# Side-chain replacements in a minibinder against a T5 Orf172 domain protein

The target is a bacterial protein annotated as containing a bacteriophage T5 Orf172 DNA-binding domain; the sequence used may be only one domain of it.

Target sequence: MNTHYVYLIACRGENKTYVKIGLTSSIQRRLSNIQTGCPHPITHAFVVRSAYREEVEGLEKLLHILLEPECLRAEWYEGTESFFETLDAVLSRINEGGFTHEDFWDMPDFVGPGFEIMLHRHEFQFLRIQLPIRKGCDPIENAQDTCAAEIADILL

The site is mostly helical. Nonpolar residues, including Leu62, Ile65, Leu66, Val90 and Ile94, lie alongside the charged Glu54, Glu55, Lys61 and Arg93. The 68-residue binder meets this surface with its first and third helices.

Starting design: GKSEYINRLEALFKIDDIEEQIEGLRELIREARRIAEGESSTLYDLMIFVGERQIKRLLREQAEREAQ

Co-folded model of the target and the binder:
Amino acid sequence: MNTHYVYLIACRGENKTYVKIGLTSSIQRRLSNIQTGCPHPITHAFVVRSAYREEVEGLEKLLHILLEPECLRAEWYEGTESFFETLDAVLSRINEGGFTHEDFWDMPDFVGPGFEIMLHRHEFQFLRIQLPIRKGCDPIENAQDTCAAEIADILL
Amino acid sequence: GKSEYINRLEALFKIDDIEEQIEGLRELIREARRIAEGESSTLYDLMIFVGERQIKRLLREQAEREAQ
Repeated sequence: MNTHYVYLIACRGENKTYVKIGLTSSIQRRLSNIQTGCPHPITHAFVVRSAYREEVEGLEKLLHILLEPECLRAEWYEGTESFFETLDAVLSRINEGGFTHEDFWDMPDFVGPGFEIMLHRHEFQFLRIQLPIRKGCDPIENAQDTCAAEIADILL
Repeated sequence: GKSEYINRLEALFKIDDIEEQIEGLRELIREARRIAEGESSTLYDLMIFVGERQIKRLLREQAEREAQ
């Protein structure tokens, strides 16, 4: 089971949104570490996960490659219109490849263990992390499902 | 593997010469398309998207320079 996922973490300064994009196995630890060094409160956190580590590692690197012109430093990005437009375009591309609730209802009457494994292999799942993270709670299990368009809209 | 193609894409983005970068991106996209025909992979589709987006940007930049 893949334990790593892409995170997108946002804070808002006086007139700007700043977004950090990276890879982690613990959003709780990562948020704590990032907030220690960030003078602005973290306002939003999202994760993108997949059954395959290779997919999340590839996504993280492709995001940094494409978003590099918007990079301020150390994988922090300025939340410009261009940044959010690019982010939305990339994330929407992988959102189309995921399994949805409607896809499940359109499947054949039999859905066995092999089918469930296949779905996990190809699905990118987008999660909104509830902040603040409550002590003793798993932030991933308590997260809300989301999508590429909603992430871009919330952060813009 | 997939990481090899992503590393090549990263290297291509760093090429200063527009024509050289475009040609390299086209070759990488052709390779990724052949692999994507043989296996379903969201990552190859994304690499193609990123490469094609960059080519469009470079072609616009080249056309703007030639018009000046």

All structures and binding changes described here are computed, not measured in the laboratory. Each variant is compared with the working design, the best one up to that point. Replacements always refer to the binder.

## 1. F49Q

Binder Phe49, in helix 3, rests against target Ala89, Val90 and Arg93. Glutamine here is predicted to diminish binding sharply. The variant has no reliable docked arrangement, so its contacts cannot be read, but a polar amide probably suits this largely nonpolar patch poorly.

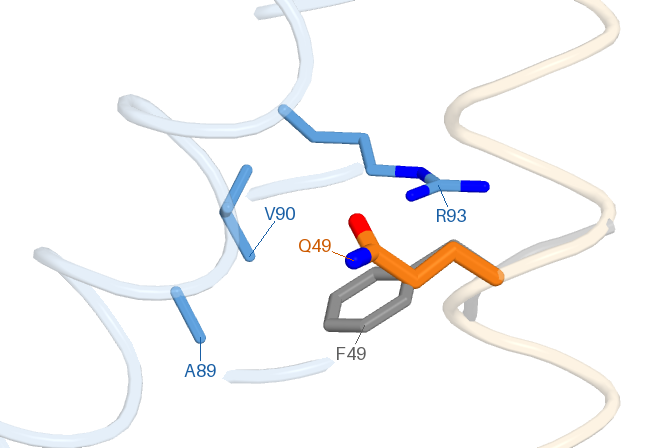
F49Q overlaid on the earlier design's pose, with the old side chain gray, the new one orange, and target Ala89, Val90 and Arg93 blue. The close-ups each come from a single predicted structure, whose polar contacts are dashed; the text counts only contacts that most of the models share.

## 2. G1S

Gly1, at the binder's amino terminus, has no stable contact with the target. The calculation favors serine, and G1S enters the working design. Ser1 makes no stable contact either, although binder Thr42 gains backbone and side-chain hydrogen bonds to target Glu123. How the terminus would cause this is unclear.

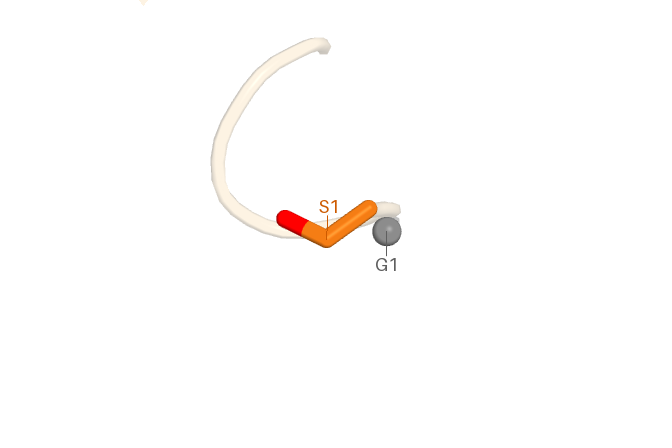
G1S, with no target residue close enough to draw.

## 3. A36Y

Ala36 lies in binder helix 2 and has no consistent target partner. The tyrosine variant is expected to be a stronger binder and is carried forward. Tyr36 also stays off the interface. Elsewhere, binder Asp45 gains a salt bridge to target Arg93, while Phe49 loses target Val90. Any benefit is presumably indirect.

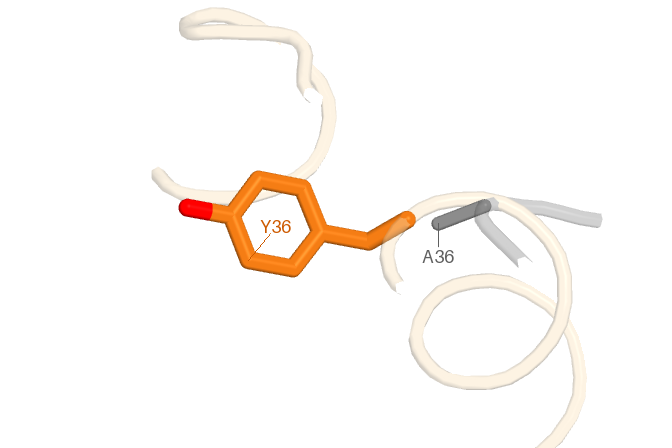
A36Y, with no target residue in drawing range.

## 4. S41L

Ser41, in the loop before binder helix 3, only grazes target Glu123. Leucine is predicted to be very harmful. It merely brushes target His120, to which the binder's Ser40 backbone now hydrogen-bonds, and binder Arg53 loses its hydrogen bond to target Thr86. The bulkier side chain may disturb the seating of helix 3.

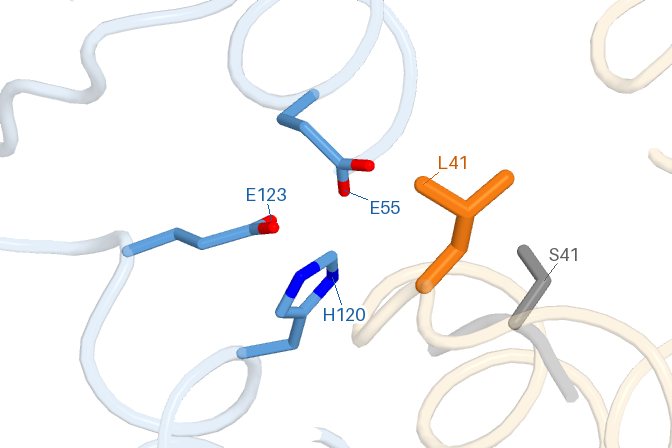
S41L near target Glu55, His120 and Glu123.

## 5. I6A

Ile6, in binder helix 1, fits against target Gly58, Lys61 and Leu62. Shortening it to alanine is predicted to destabilize the complex greatly. Ala6 reaches only Lys61, and a new hydrogen bond from the binder's Lys2 backbone to target Glu54 does not compensate. Isoleucine likely fills the hollow over Gly58, which has no side chain.

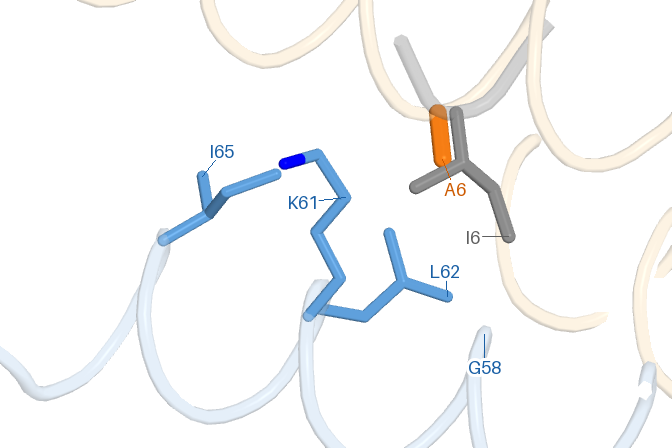
I6A with target Gly58, Lys61, Leu62 and Ile65.

## 6. E10D

Binder Glu10, in helix 1, forms a salt bridge with target Lys61 and leans on Ile65. Aspartate is predicted to be harmless but no improvement, so glutamate stays. Asp10 keeps the salt bridge and packs against both residues. The flexible lysine can apparently accommodate a shorter acid.

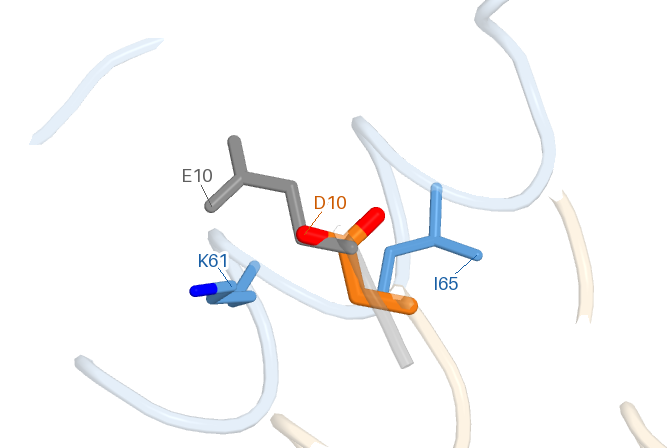
E10D beside target Lys61 and Ile65.

## 7. V50L

Val50, in binder helix 3, contacts target Leu66. The calculation strongly disfavors leucine. Leu50 still meets Leu66 but finds no new partner, and the hydrogen bond from binder Arg53 to target Thr86 disappears. The extra carbon may crowd a space that valine already fills.

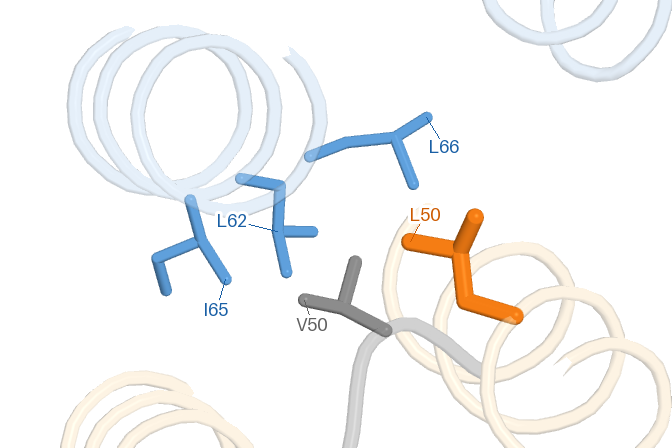
V50L with target Leu62, Ile65 and Leu66.

## 8. F49A

In the working design, binder Phe49 lies against target Ala89 and Arg93. With alanine, a much weaker binder is expected. Ala49 retains only Arg93, and binder Leu46 loses its own contact with that arginine. Together with F49Q, this suggests that the position needs substantial nonpolar bulk.

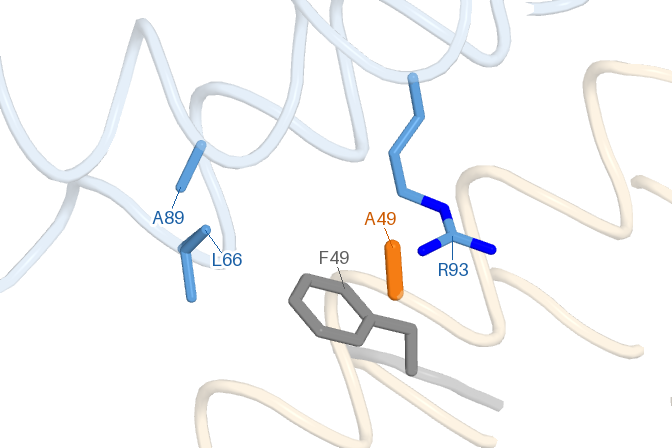
F49A with target Leu66, Ala89 and Arg93.

## 9. F13Q

The ring of Phe13, in binder helix 1, sits on target Ile65. Glutamine is predicted to diminish binding. Gln13 still touches Ile65 and hydrogen-bonds to its backbone, and helix 3 gains contacts with target Leu62 and Leu66. However, the salt bridge from binder Glu10 to target Lys61 is lost. That loss and the missing ring plausibly outweigh the gains.

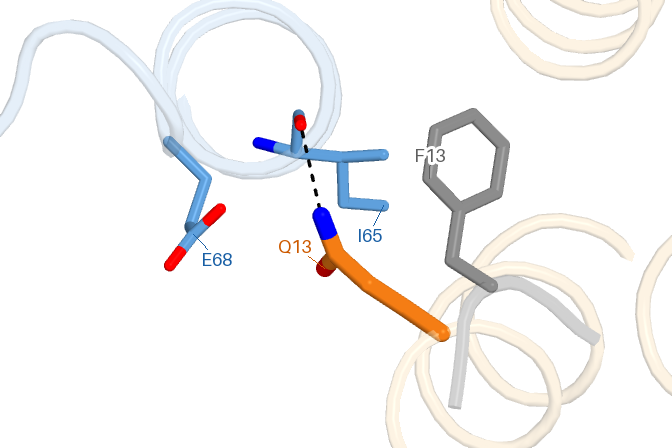
F13Q near target Ile65 and Glu68.

## 10. L9K

Leu9, in binder helix 1, makes only glancing contact with target Leu62. Lysine is predicted to destabilize the complex severely, and no dependable binding pose emerges. So slight a contact hardly explains this. Leu9 may instead support the binder's own core, where a charge would be costly.

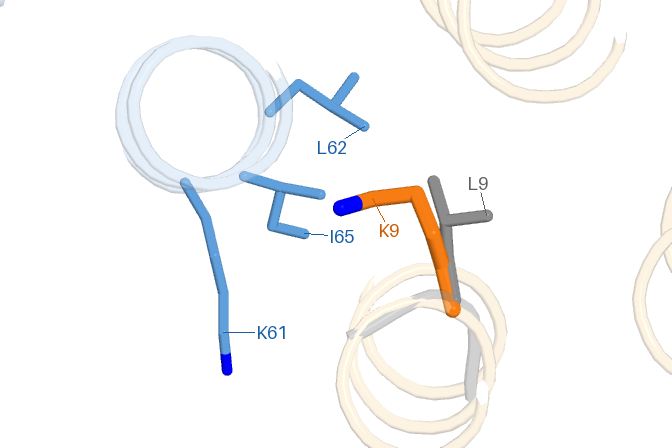
L9K overlaid on the earlier design's pose, with target Lys61, Leu62 and Ile65.

## 11. D45N

Asp45, in binder helix 3, forms a salt bridge with target Arg93. Asparagine is disfavored by the calculation. Asn45 still reaches the arginine, but through a hydrogen bond. Because the two side chains are nearly the same shape, the lost charge is the likely cause.

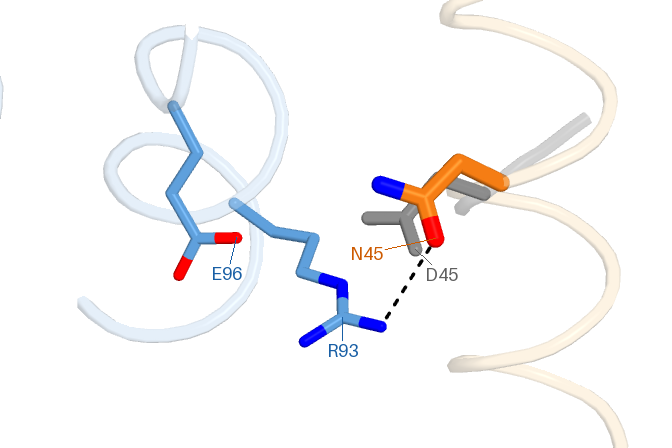
D45N with target Arg93 and Glu96.

## 12. E10W

Binder Glu10 pairs with target Lys61 and touches Ile65. Tryptophan in its place is predicted to diminish binding greatly. Trp10 keeps the Ile65 contact but cannot form the salt bridge, and binder Asn7 also loses its hydrogen bond to Lys61. A large ring seems a poor exchange for these polar interactions.

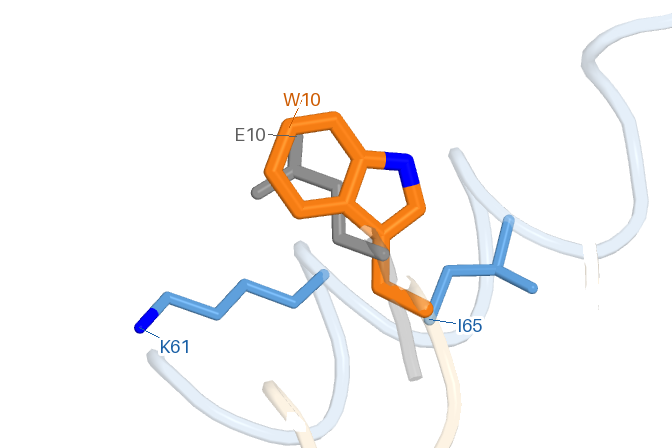
E10W beside target Lys61 and Ile65.

## 13. D45Q

This replacement puts glutamine at binder Asp45, the salt-bridge partner of target Arg93. The variant is expected to be a far weaker binder. Gln45 scarcely reaches Arg93 and the binder shifts, bringing its Lys2 backbone to target Glu54 and its Arg53 to target Leu66. Relative to asparagine, added length appears to compound the loss of charge.

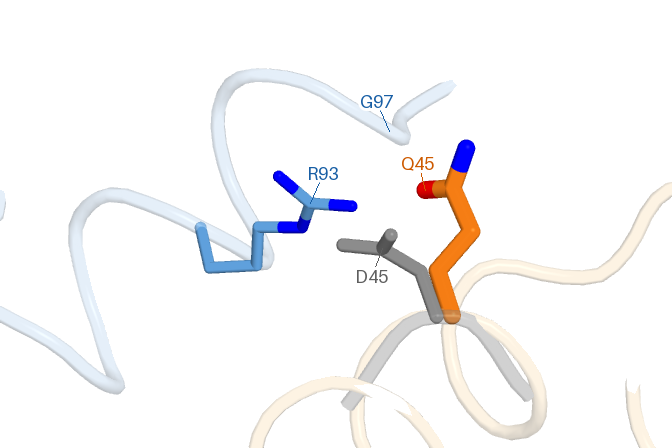
D45Q with target Arg93 and Gly97.

## 14. L46V

Leu46, in binder helix 3, nestles among target Leu62, Arg93 and Ile94. Valine is predicted to be harmful. Val46 contacts only Leu62, so it is probably too short to span the gap between the two target helices.

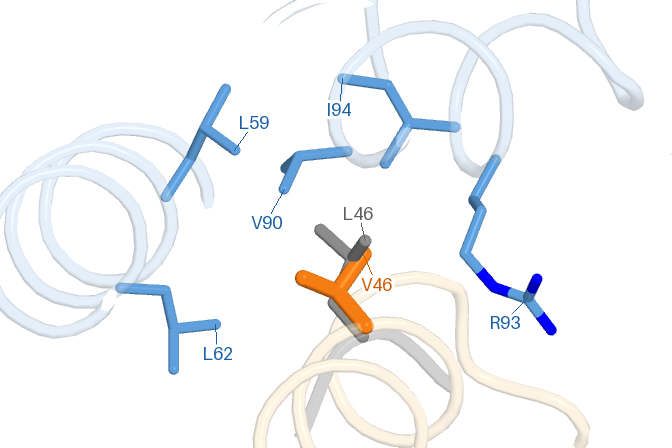
L46V among target Leu59, Leu62, Val90, Arg93 and Ile94.

## 15. L9W

Binder Leu9, which just skims target Leu62, becomes tryptophan. The calculation disfavors this heavily and yields no trustworthy pose. Since both a charged chain and a large aromatic ring fare badly, the position may be a confined nonpolar space suited to leucine.

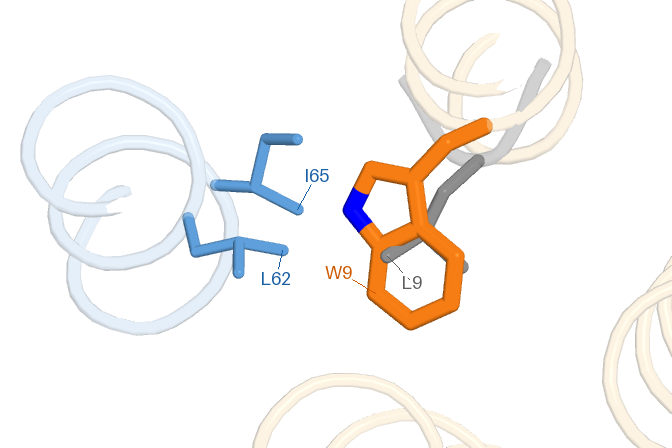
L9W overlaid on the earlier design's pose, with target Leu62 and Ile65.

## 16. K2R

Lys2, at the start of binder helix 1, forms a salt bridge with target Glu55 in the working design. Arginine is predicted to destabilize the complex. Arg2 instead lies against target Glu54 and pairs with it. One salt bridge replaces another, so the contacts do not readily explain the decline.

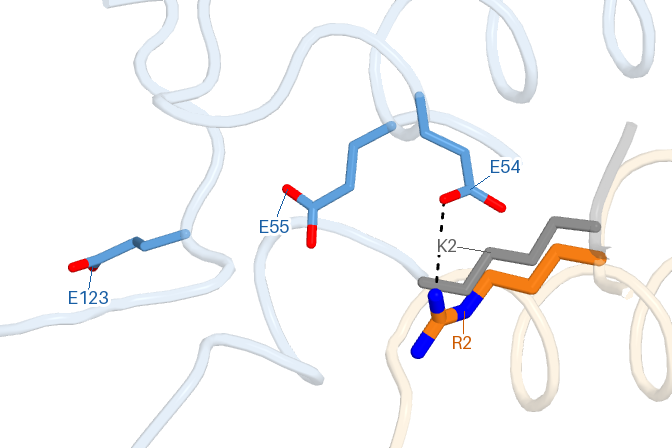
K2R with target Glu54, Glu55 and Glu123.

## 17. F49L

Leucine replaces binder Phe49, whose ring contacts target Ala89 and Arg93. The change is predicted to boost binding and joins the working design. Leu49 packs against target Val90 and Arg93. Binder Asp45, Val50 and Arg53 gain packing with target Arg93, Leu62 and Leu66, respectively, although Arg53 gives up its hydrogen bond to target Thr86. Leucine keeps the nonpolar bulk that glutamine and alanine lack, and may let helix 3 settle closer than the rigid ring does.

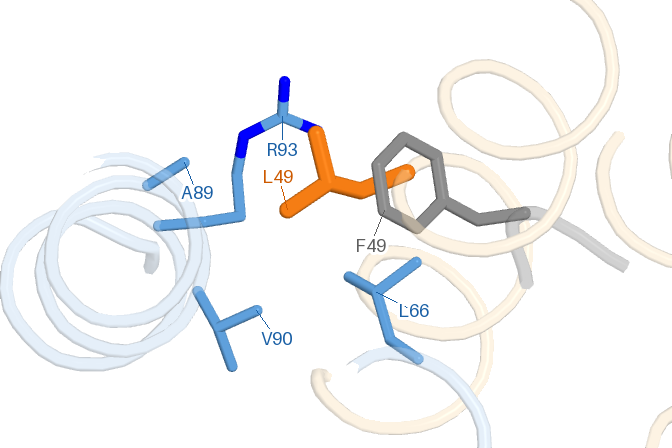
F49L with target Leu66, Ala89, Val90 and Arg93.

## 18. E10M

Methionine replaces binder Glu10, which contacts target Lys61 and Ile65. This is predicted to be highly harmful, and the binder cannot be placed with confidence. Methionine is similar in length to glutamate but uncharged. With aspartate tolerated and tryptophan not, negative charge looks like the main requirement.

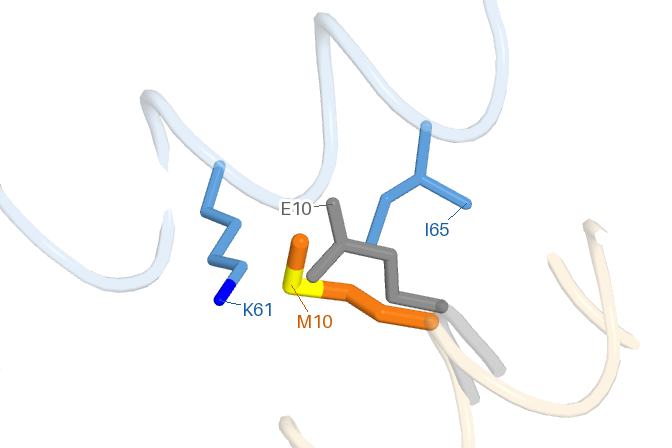
E10M overlaid on the earlier design's pose, with target Lys61 and Ile65.

## 19. E39G

Glu39, at the end of binder helix 2, has no lasting target contact. Glycine leaves predicted binding essentially unchanged and is not retained. Gly39 likewise has no partner. Binder Ser41 and Thr42 gain hydrogen bonds to target Glu55 and Glu123, respectively, while Thr42 loses target Phe124. These changes may offset each other.

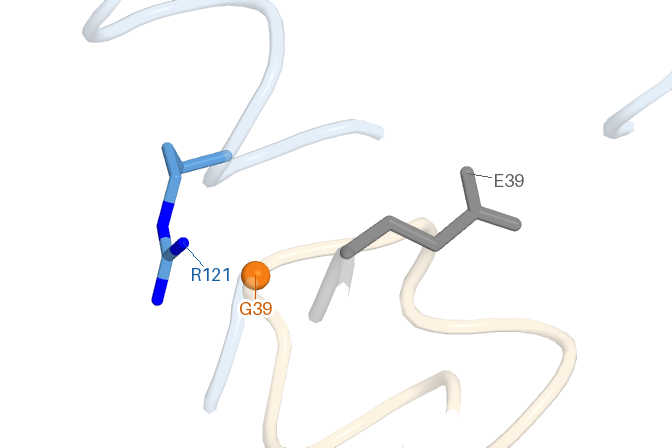
E39G near target Arg121.

## Final design and target preferences

The best design is variant 17, which carries G1S, A36Y and F49L. Its interface is modelled with confidence, and it is predicted to bind far more strongly than the starting design.

Final sequence: SKSEYINRLEALFKIDDIEEQIEGLRELIREARRIYEGESSTLYDLMILVGERQIKRLLREQAEREAQ

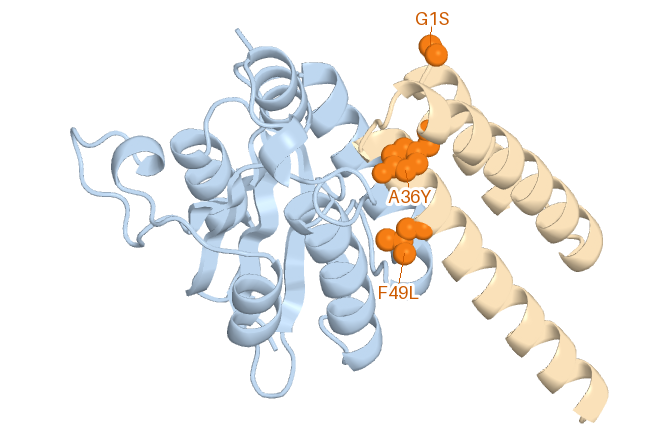
The final complex, with the target pale blue, the binder pale orange and side chains that differ from the start as orange spheres.

The predictions favor a closely fitted nonpolar center. In binder helix 1, Ile6 covers target Gly58 and Leu62, Phe13 covers Ile65 and Leu66, and Leu9 is best kept despite its minimal contact. In helix 3, Leu46 reaches target Leu62 and Ile94, Leu49 meets Val90 and Arg93, and the compact Val50 fits against Leu62 and Leu66. Binder Thr42, Leu43, Met47, Arg53 and Arg57 also contribute contacts but are untested.

Around this center, the calculation favors acids facing the target's basic residues: glutamate or aspartate at binder position 10 for Lys61, and aspartate at 45 for Arg93. Lysine is preferred to arginine at position 2. Ser1 and Tyr36 appear to help only indirectly.

The predictions argue against neutralizing either acid, shortening Ile6 or Leu46, placing alanine at 49, introducing polar side chains at 9, 13 or 49, and adding bulk at 9, 41 or 50.